Side-chain substitutions in a minibinder against a CPCC domain protein

The target is a cysteine-rich CPCC domain-containing protein from Hyphomonadaceae: MFKRSTCQCCRLPTLLSSDGFEPCTVCGWDDTRLEDGLTPETAREHLLQNGPANQTAETALSNPARMELIAYAMSVLNGHEKLDSALLESLLLADEMAQDF

The starting design is a 94-residue minibinder: SLSAFYALSPGEQAEVIRKAKEIVPSGEFEELLSGAVNGRRSPNFLKGRLKITYIFIMEAEAKAKSKAEKEHVQVALELLSFIKYIVKKRIKAQ

This is the structural model for those sequences.
């Protein structure tokens, strides 16, 4: 099995590539944020306080795989659970396969 | 840039494909990977094939009982997710 790269913002192994092509599916971070003057540290503070910026209650209800992934990731980030890499990988794959292109 | 699949050695890549082929009809992953990487197939064609292949893998997941079967399902999903990523890059590059 191949390993994911670690996102600079959420610090979870979420990335299929280190090329910066797609935002982190958990927190939405990508390297274009650096060009806008946003640091990973500031983005992480916002993530911990408010959850992922691109998540709403309506979005979560319409995508169960997305809801499960975000709930688990935030539980780990908030220190309520230890990271289980196999569980995270399964949740990432379910979310990725549920997404449209 | 580096990706998880391309970070593997050629022997490791072959083993990933071999395990994935236990789950899905022969030639499917080779065709998907070649079609995505070499541009032999349009993104719309590949989208359809990816969806059908995902259904086969999920059916296999529901039936998987042994540790080996579950591992092969996981490897197939990882490879499919990587191929989907390549297709997404091609769509955005157009």
């Amino acid at each position: 099995m191949f390993k994911r790269s670690t996102c600079q913002c959420c610090r979870l192994p979420t990335l299929l590539s280190s090329d910066g092509f797609e935002p982190c599916t958990v927190c939405g971070w990508d390297d274009t944020r650096l060009e806008d003057g946003l640091t990973p540290e500031t983005a992480r503070e916002h993530l911990l306080q408010n959850g992922p910026a691109n998540q709403t209650a309506e979005t979560a209800l319409s995508n169960p795989a997305r809801m499960e992934l975000i709930a688990y990731a935030m539980s780990v980030l908030n220190g309520h659970e230890k990271l289980d890499s196999a569980l995270l990988e399964s949740l990432l794959l379910a979310d990725e396969m549920a997404q449209d292109f | 840039s580096l990706s998880a699949f391309y970070a593997l050695s050629p022997g490791e890549q072959a083993e990933v494909i071999r395990k994935a082929k236990e789950i899905v009809p022969s030639g499917e992953f080779e065709e998907l990977l070649s079609g995505a990487v070499n541009g032999r197939r349009s993104p719309n064609f590949l989208k359809g094939r990816l969806k059908i292949t995902y259904i086969f893998i999920m059916e296999a997941e529901a039936k998987a009982k042994s540790k080996a079967e579950k591992e092969h399902v996981q490897v197939a999903l990882e490879l499919l997710s990587f191929i989907k990523y390549i297709v997404k890059k091609r769509i955005k590059a157009q």

The site includes the target's N-terminal M1 and F2, a loop from L16 to E22, and the C-terminal stretch from E89 to F101. It mixes hydrophobic side chains with acidic ones. The binder meets it mainly with helix 5, helped by helices 1 and 4.

All structures and effects here are computed, judged from the modelled interface rather than measured. Each variant is compared with the template, the best design so far.

1. The binder's K51, in helix 4, makes no steady contact with the target. So if I introduce K to G at position 51, does predicted binding go down? No, it holds about steady. Glycine makes no contact either, and although some polar contacts change elsewhere, this side chain seems dispensable. The template is unchanged.

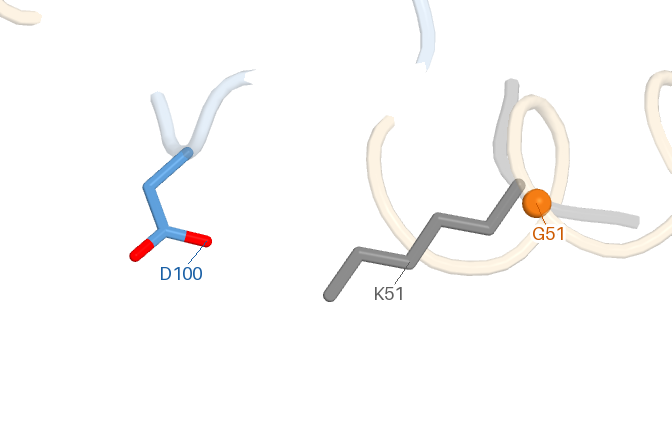
K to G at position 51 near the target's D100, with the old side chain gray, the new one orange and target residues blue. Each close-up shows one of several predicted models, with close polar atoms joined by dashes; the description keeps to bonds found in a majority of the models.

2. The binder's K89, in helix 5, forms a salt bridge with the target's D19 and lies against its F21. Is predicted binding lost with K to L at position 89? Yes, it declines, and the complex can no longer be modelled with confidence. Leucine could suit an aromatic neighbor but cannot pair with aspartate, which may be the difficulty.

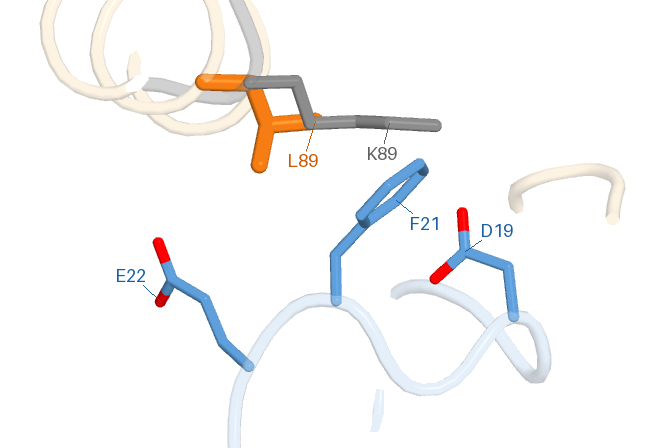
K to L at position 89, with the target's D19, F21 and E22.

3. The binder's Y85, in helix 5, touches the target's L16, S17, F21 and E22 and hydrogen-bonds to D19. Could you tell me whether Y to L at position 85 improves predicted affinity? No, it drops, and no reliable binding arrangement emerges. Leucine lacks both the broad ring and the hydroxyl, so it probably cannot cover this loop as tyrosine does.

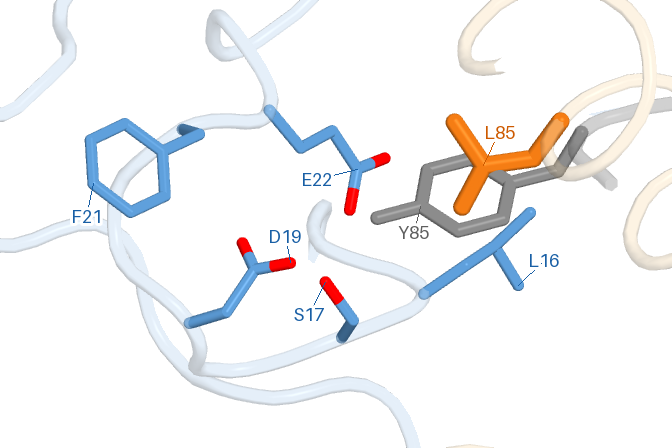
Y to L at position 85, with the target's L16, S17, D19, F21 and E22.

4. Return to the binder's K89, beside the target's D19 and F21. If I introduce K to D at position 89, does modelled binding go down? Yes, it drops, and again the binder's placement is uncertain. A likely reason is that a short acid facing D19 turns attraction into repulsion.

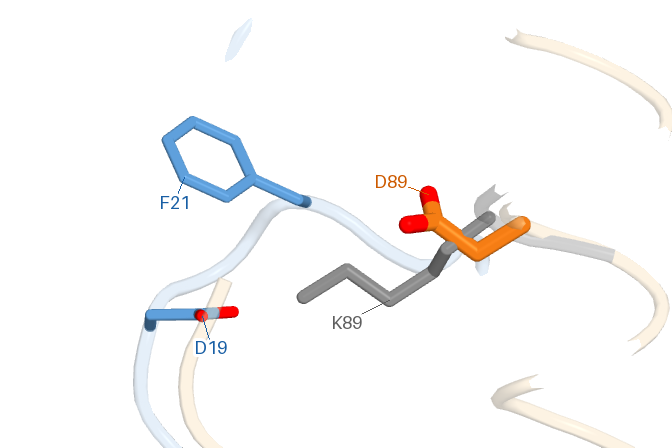
K to D at position 89, with the target's D19 and F21.

5. The template still has lysine against the target's D19 and F21. Is predicted binding lost with K to R at position 89? No, it's roughly preserved. Arginine keeps both the salt bridge and the contact with the ring, suggesting that either long, positive side chain serves. With no clear gain, lysine stays.

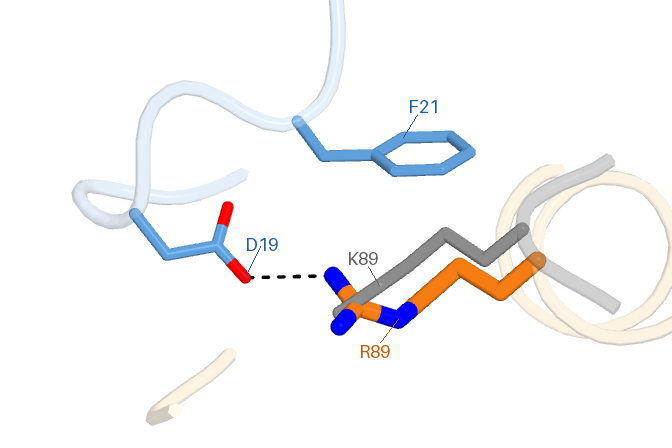
K to R at position 89, with the target's D19 and F21.

6. The binder's E78, in helix 5, touches the target's M1 and F2 and sits near the like charge of its E89. Does E to R at position 78 improve predicted affinity? Yes, it improves. Arginine still meets F2 and forms a salt bridge with the target's E89, though it also touches the positively charged R4. Relieving the repulsion between the acids plausibly helps, and this variant becomes the template.

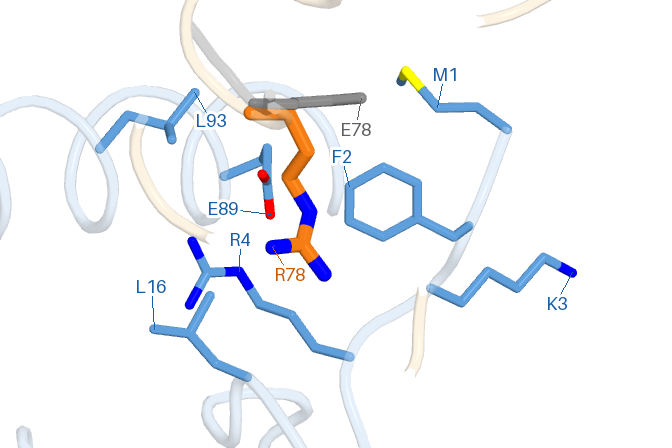
E to R at position 78, with the target's M1, F2, K3, R4, L16, E89 and L93.

7. The binder's Y54, in helix 4, rests against the target's M97. So if I introduce Y to L at position 54, does computed binding go down? Yes, it falls. Leucine touches the target's E96 and M97, but the binder adopts a different pose. Perhaps the flat ring helps seat it against this helix in a way that a smaller, branched side chain cannot.

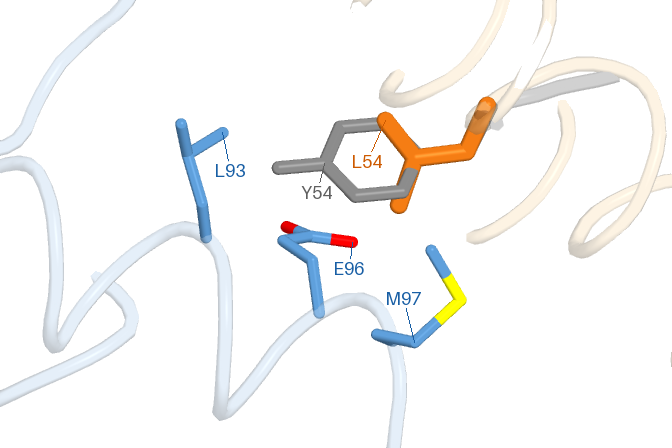
Y to L at position 54, with the template overlaid on the variant and the target's L93, E96 and M97 drawn.

8. The binder's K89 still pairs with the target's D19 and leans on F21. Is modelled binding lost with K to N at position 89? Yes, it declines. Asparagine makes no lasting contact, and the binder's K88 also loses its salt bridge to the target's E22. Taken with leucine, aspartate and arginine, this suggests that the position needs reach and positive charge.

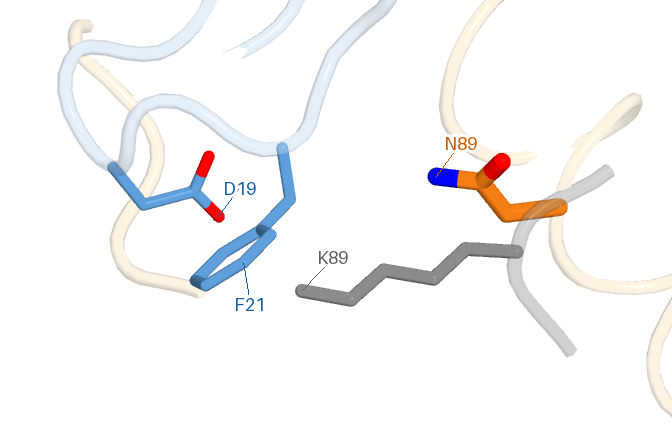
K to N at position 89, with the target's D19 and F21.

9. The binder's K84, in helix 5, hydrogen-bonds to the backbone of the target's E96 and Q99 and touches F101. Could you tell me whether K to L at position 84 improves predicted affinity? Yes, and by a large margin. Leucine nestles among the target's L16, E96, M97 and F101, a largely hydrophobic pocket that probably suits it better than a charged group. The binder shifts, and its S1 and L2 gain backbone hydrogen bonds with the target's K3. This variant is the new template.

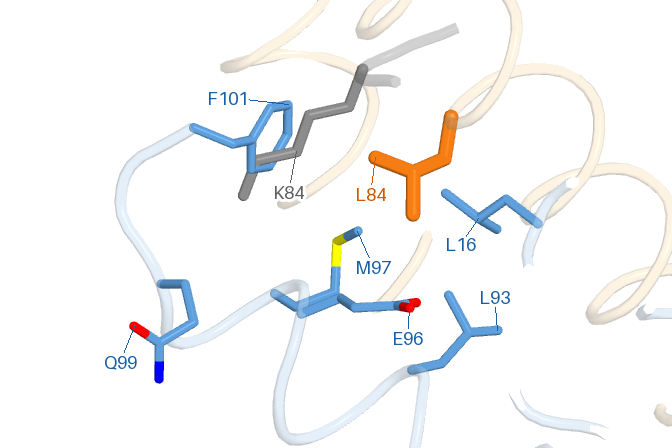
K to L at position 84, with the target's L16, L93, E96, M97, Q99 and F101.

10. The binder's L84 now sits among the target's L16, E96, M97 and F101. If I introduce L to V at position 84, does predicted binding go down? Yes, it drops sharply. Valine only grazes E96 and M97, and the binder's N-terminal hydrogen bonds to the target's K3 disappear. Being hydrophobic is apparently not enough: the side chain must also reach into the pocket. Leucine stays.

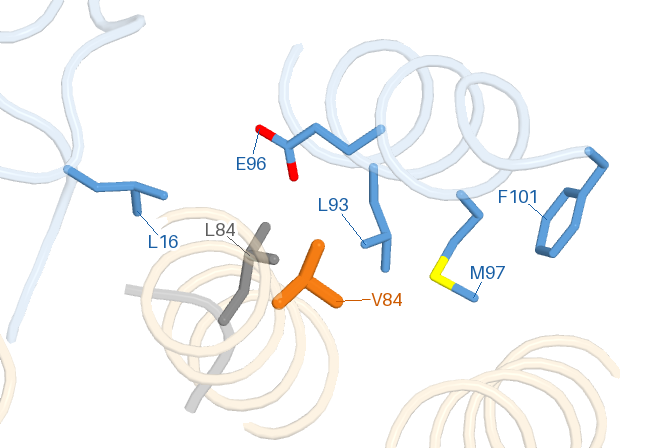
L to V at position 84, with the target's L16, L93, E96, M97 and F101.

11. In this template the binder's Y54 lies across the target's L93, A94 and M97. Is computed binding lost with Y to K at position 54? Yes, it declines steeply. Lysine touches M97 and hydrogen-bonds to its backbone, but gives up L93 and A94. The binder shifts and loses its backbone bonds to the target's K3. A flexible, charged chain seems a poor cover for this nonpolar patch.

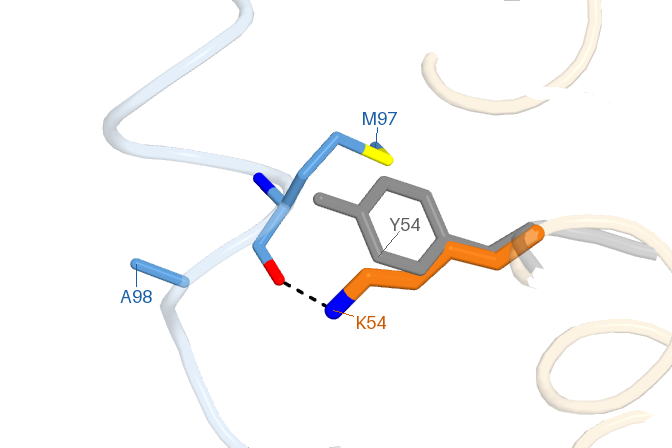
Y to K at position 54, with the template overlaid on the variant and the target's M97 and A98 drawn.

12. The binder's Y54 therefore remains against the target's L93, A94 and M97. Does Y to F at position 54 improve predicted affinity? Yes, it improves. Phenylalanine keeps those contacts, while the binder's M58 gains the target's S90 and its L77 gains E89 and S90. Dropping the hydroxyl while keeping the ring may let the helices settle closer. The salt bridge from the binder's R78 to the target's E89 is lost, so it appears inessential. This variant becomes the template.

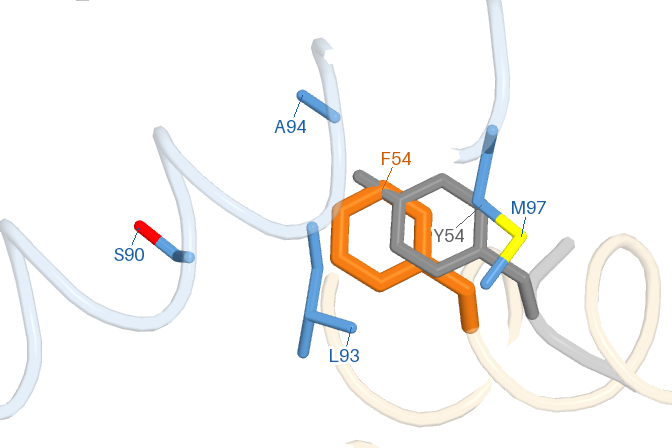
Y to F at position 54, with the target's S90, L93, A94 and M97.

13. The binder's A4, in helix 1, touches the target's F2. So if I introduce A to F at position 4, does modelled binding go down? Yes, it drops. The new ring also meets F2, but the binder's L2 loses its contacts with the target's K3 and R4, including a backbone hydrogen bond. The added bulk may disturb the pairing of the two N-termini.

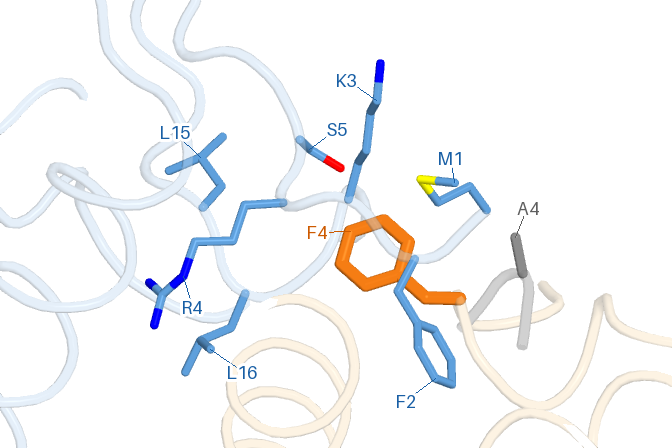
A to F at position 4, with the target's M1, F2, K3, R4, S5, L15 and L16.

14. The binder's L79, in helix 5, just brushes the target's F2. Is predicted binding lost with L to I at position 79? Yes, it declines. Isoleucine makes no steady target contact, and the binder's L2 again loses the target's K3 and R4. So faint an original contact hardly explains the drop; branching nearer the backbone may alter the binder's own packing.

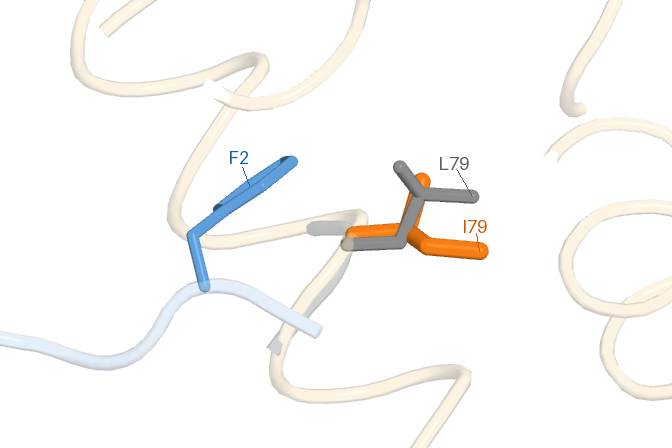
L to I at position 79, with the target's F2.

15. The binder's F5, in helix 1, lies against the target's F2. Could you tell me whether F to S at position 5 improves computed affinity? No, it drops. Serine makes no stable contact, and although the binder's Y6 now meets the target's F2, its L2 loses K3 and R4. The ring at position 5 probably helps enclose F2 and hold this end of the interface together.

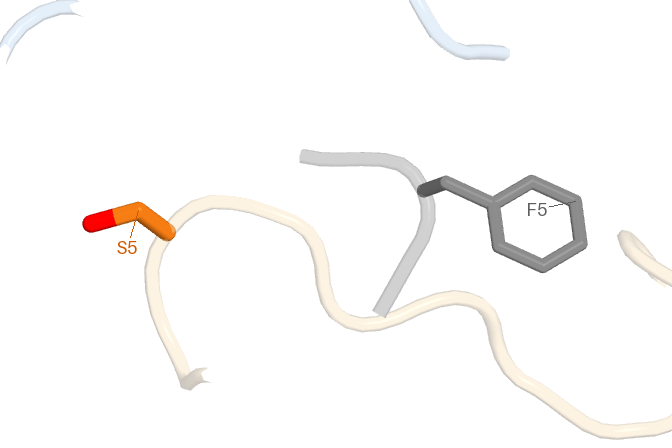
F to S at position 5, with the template overlaid on the variant and no target residue close enough to draw.

16. The binder's R78 now touches only the target's F2. If I introduce R to L at position 78, does predicted binding go down? No, it holds about steady. Leucine meets F2 as well, so positive charge seems unnecessary here. The earlier gain may have come mostly from removing glutamate, though the template has changed since. Arginine stays.

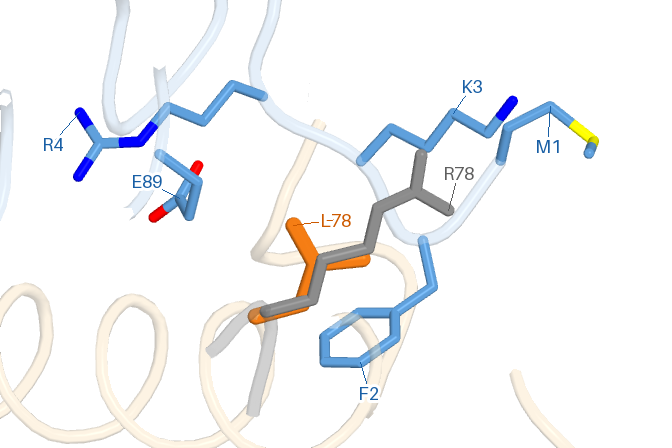
R to L at position 78, with the target's M1, F2, K3, R4 and E89.

17. The binder's K51 has by now come to touch the target's M97. Is modelled binding lost with K to P at position 51? No, it's about the same. Proline keeps that contact and, despite its tendency to disrupt helices, appears tolerated. The salt bridge from the binder's K89 to the target's D19 is absent here and in the previous variant, so that bond alone may not explain the preference at position 89. The template is unchanged.

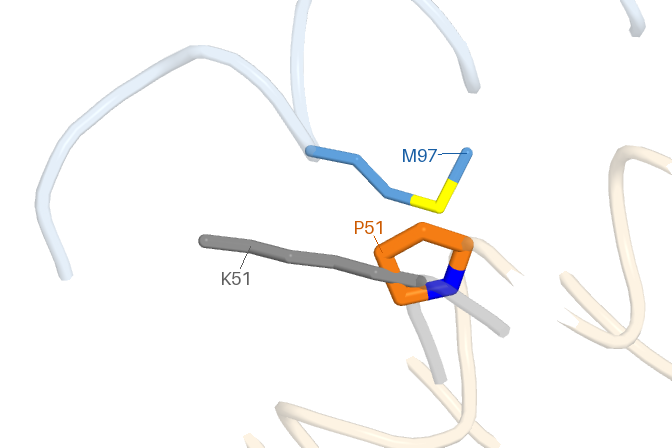
K to P at position 51, with the target's M97.

The best design overall is variant 12, which carries E to R at position 78, K to L at position 84 and Y to F at position 54. Its interface is modelled with confidence, and its predicted binding is far better than that of the starting design.

Its sequence is: SLSAFYALSPGEQAEVIRKAKEIVPSGEFEELLSGAVNGRRSPNFLKGRLKITFIFIMEAEAKAKSKAEKEHVQVALRLLSFILYIVKKRIKAQ

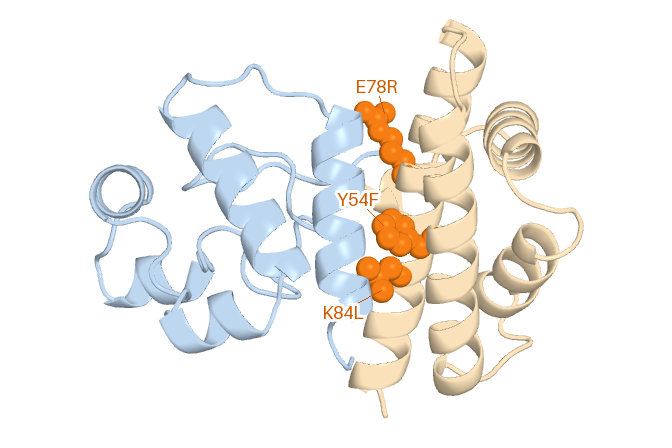
The whole final complex, with the target pale blue, the binder pale orange and the side chains that differ from the start as orange spheres.

What, then, does this target want? The predictions favor well-fitted hydrophobic side chains at the center. Binder position 84 does best with leucine, reaching among the target's L16, M97 and F101, while lysine and the shorter valine fare far worse. Position 54 favors an aromatic ring over the target's L93, A94 and M97, with phenylalanine ahead of tyrosine, and both leucine and lysine best avoided.

Along the target's acidic loop, the predictions favor tyrosine over leucine at binder position 85, and lysine or arginine at 89 rather than leucine, asparagine or aspartate. Position 78 accepts arginine or leucine against the target's F2, but glutamate is disfavored so near the target's E89. Around that same F2, the models favor keeping the binder's small A4, aromatic F5 and L79, since each change tried there costs the backbone bond from the binder's L2 to the target's K3. Position 51 appears permissive, accepting glycine or proline with little predicted change.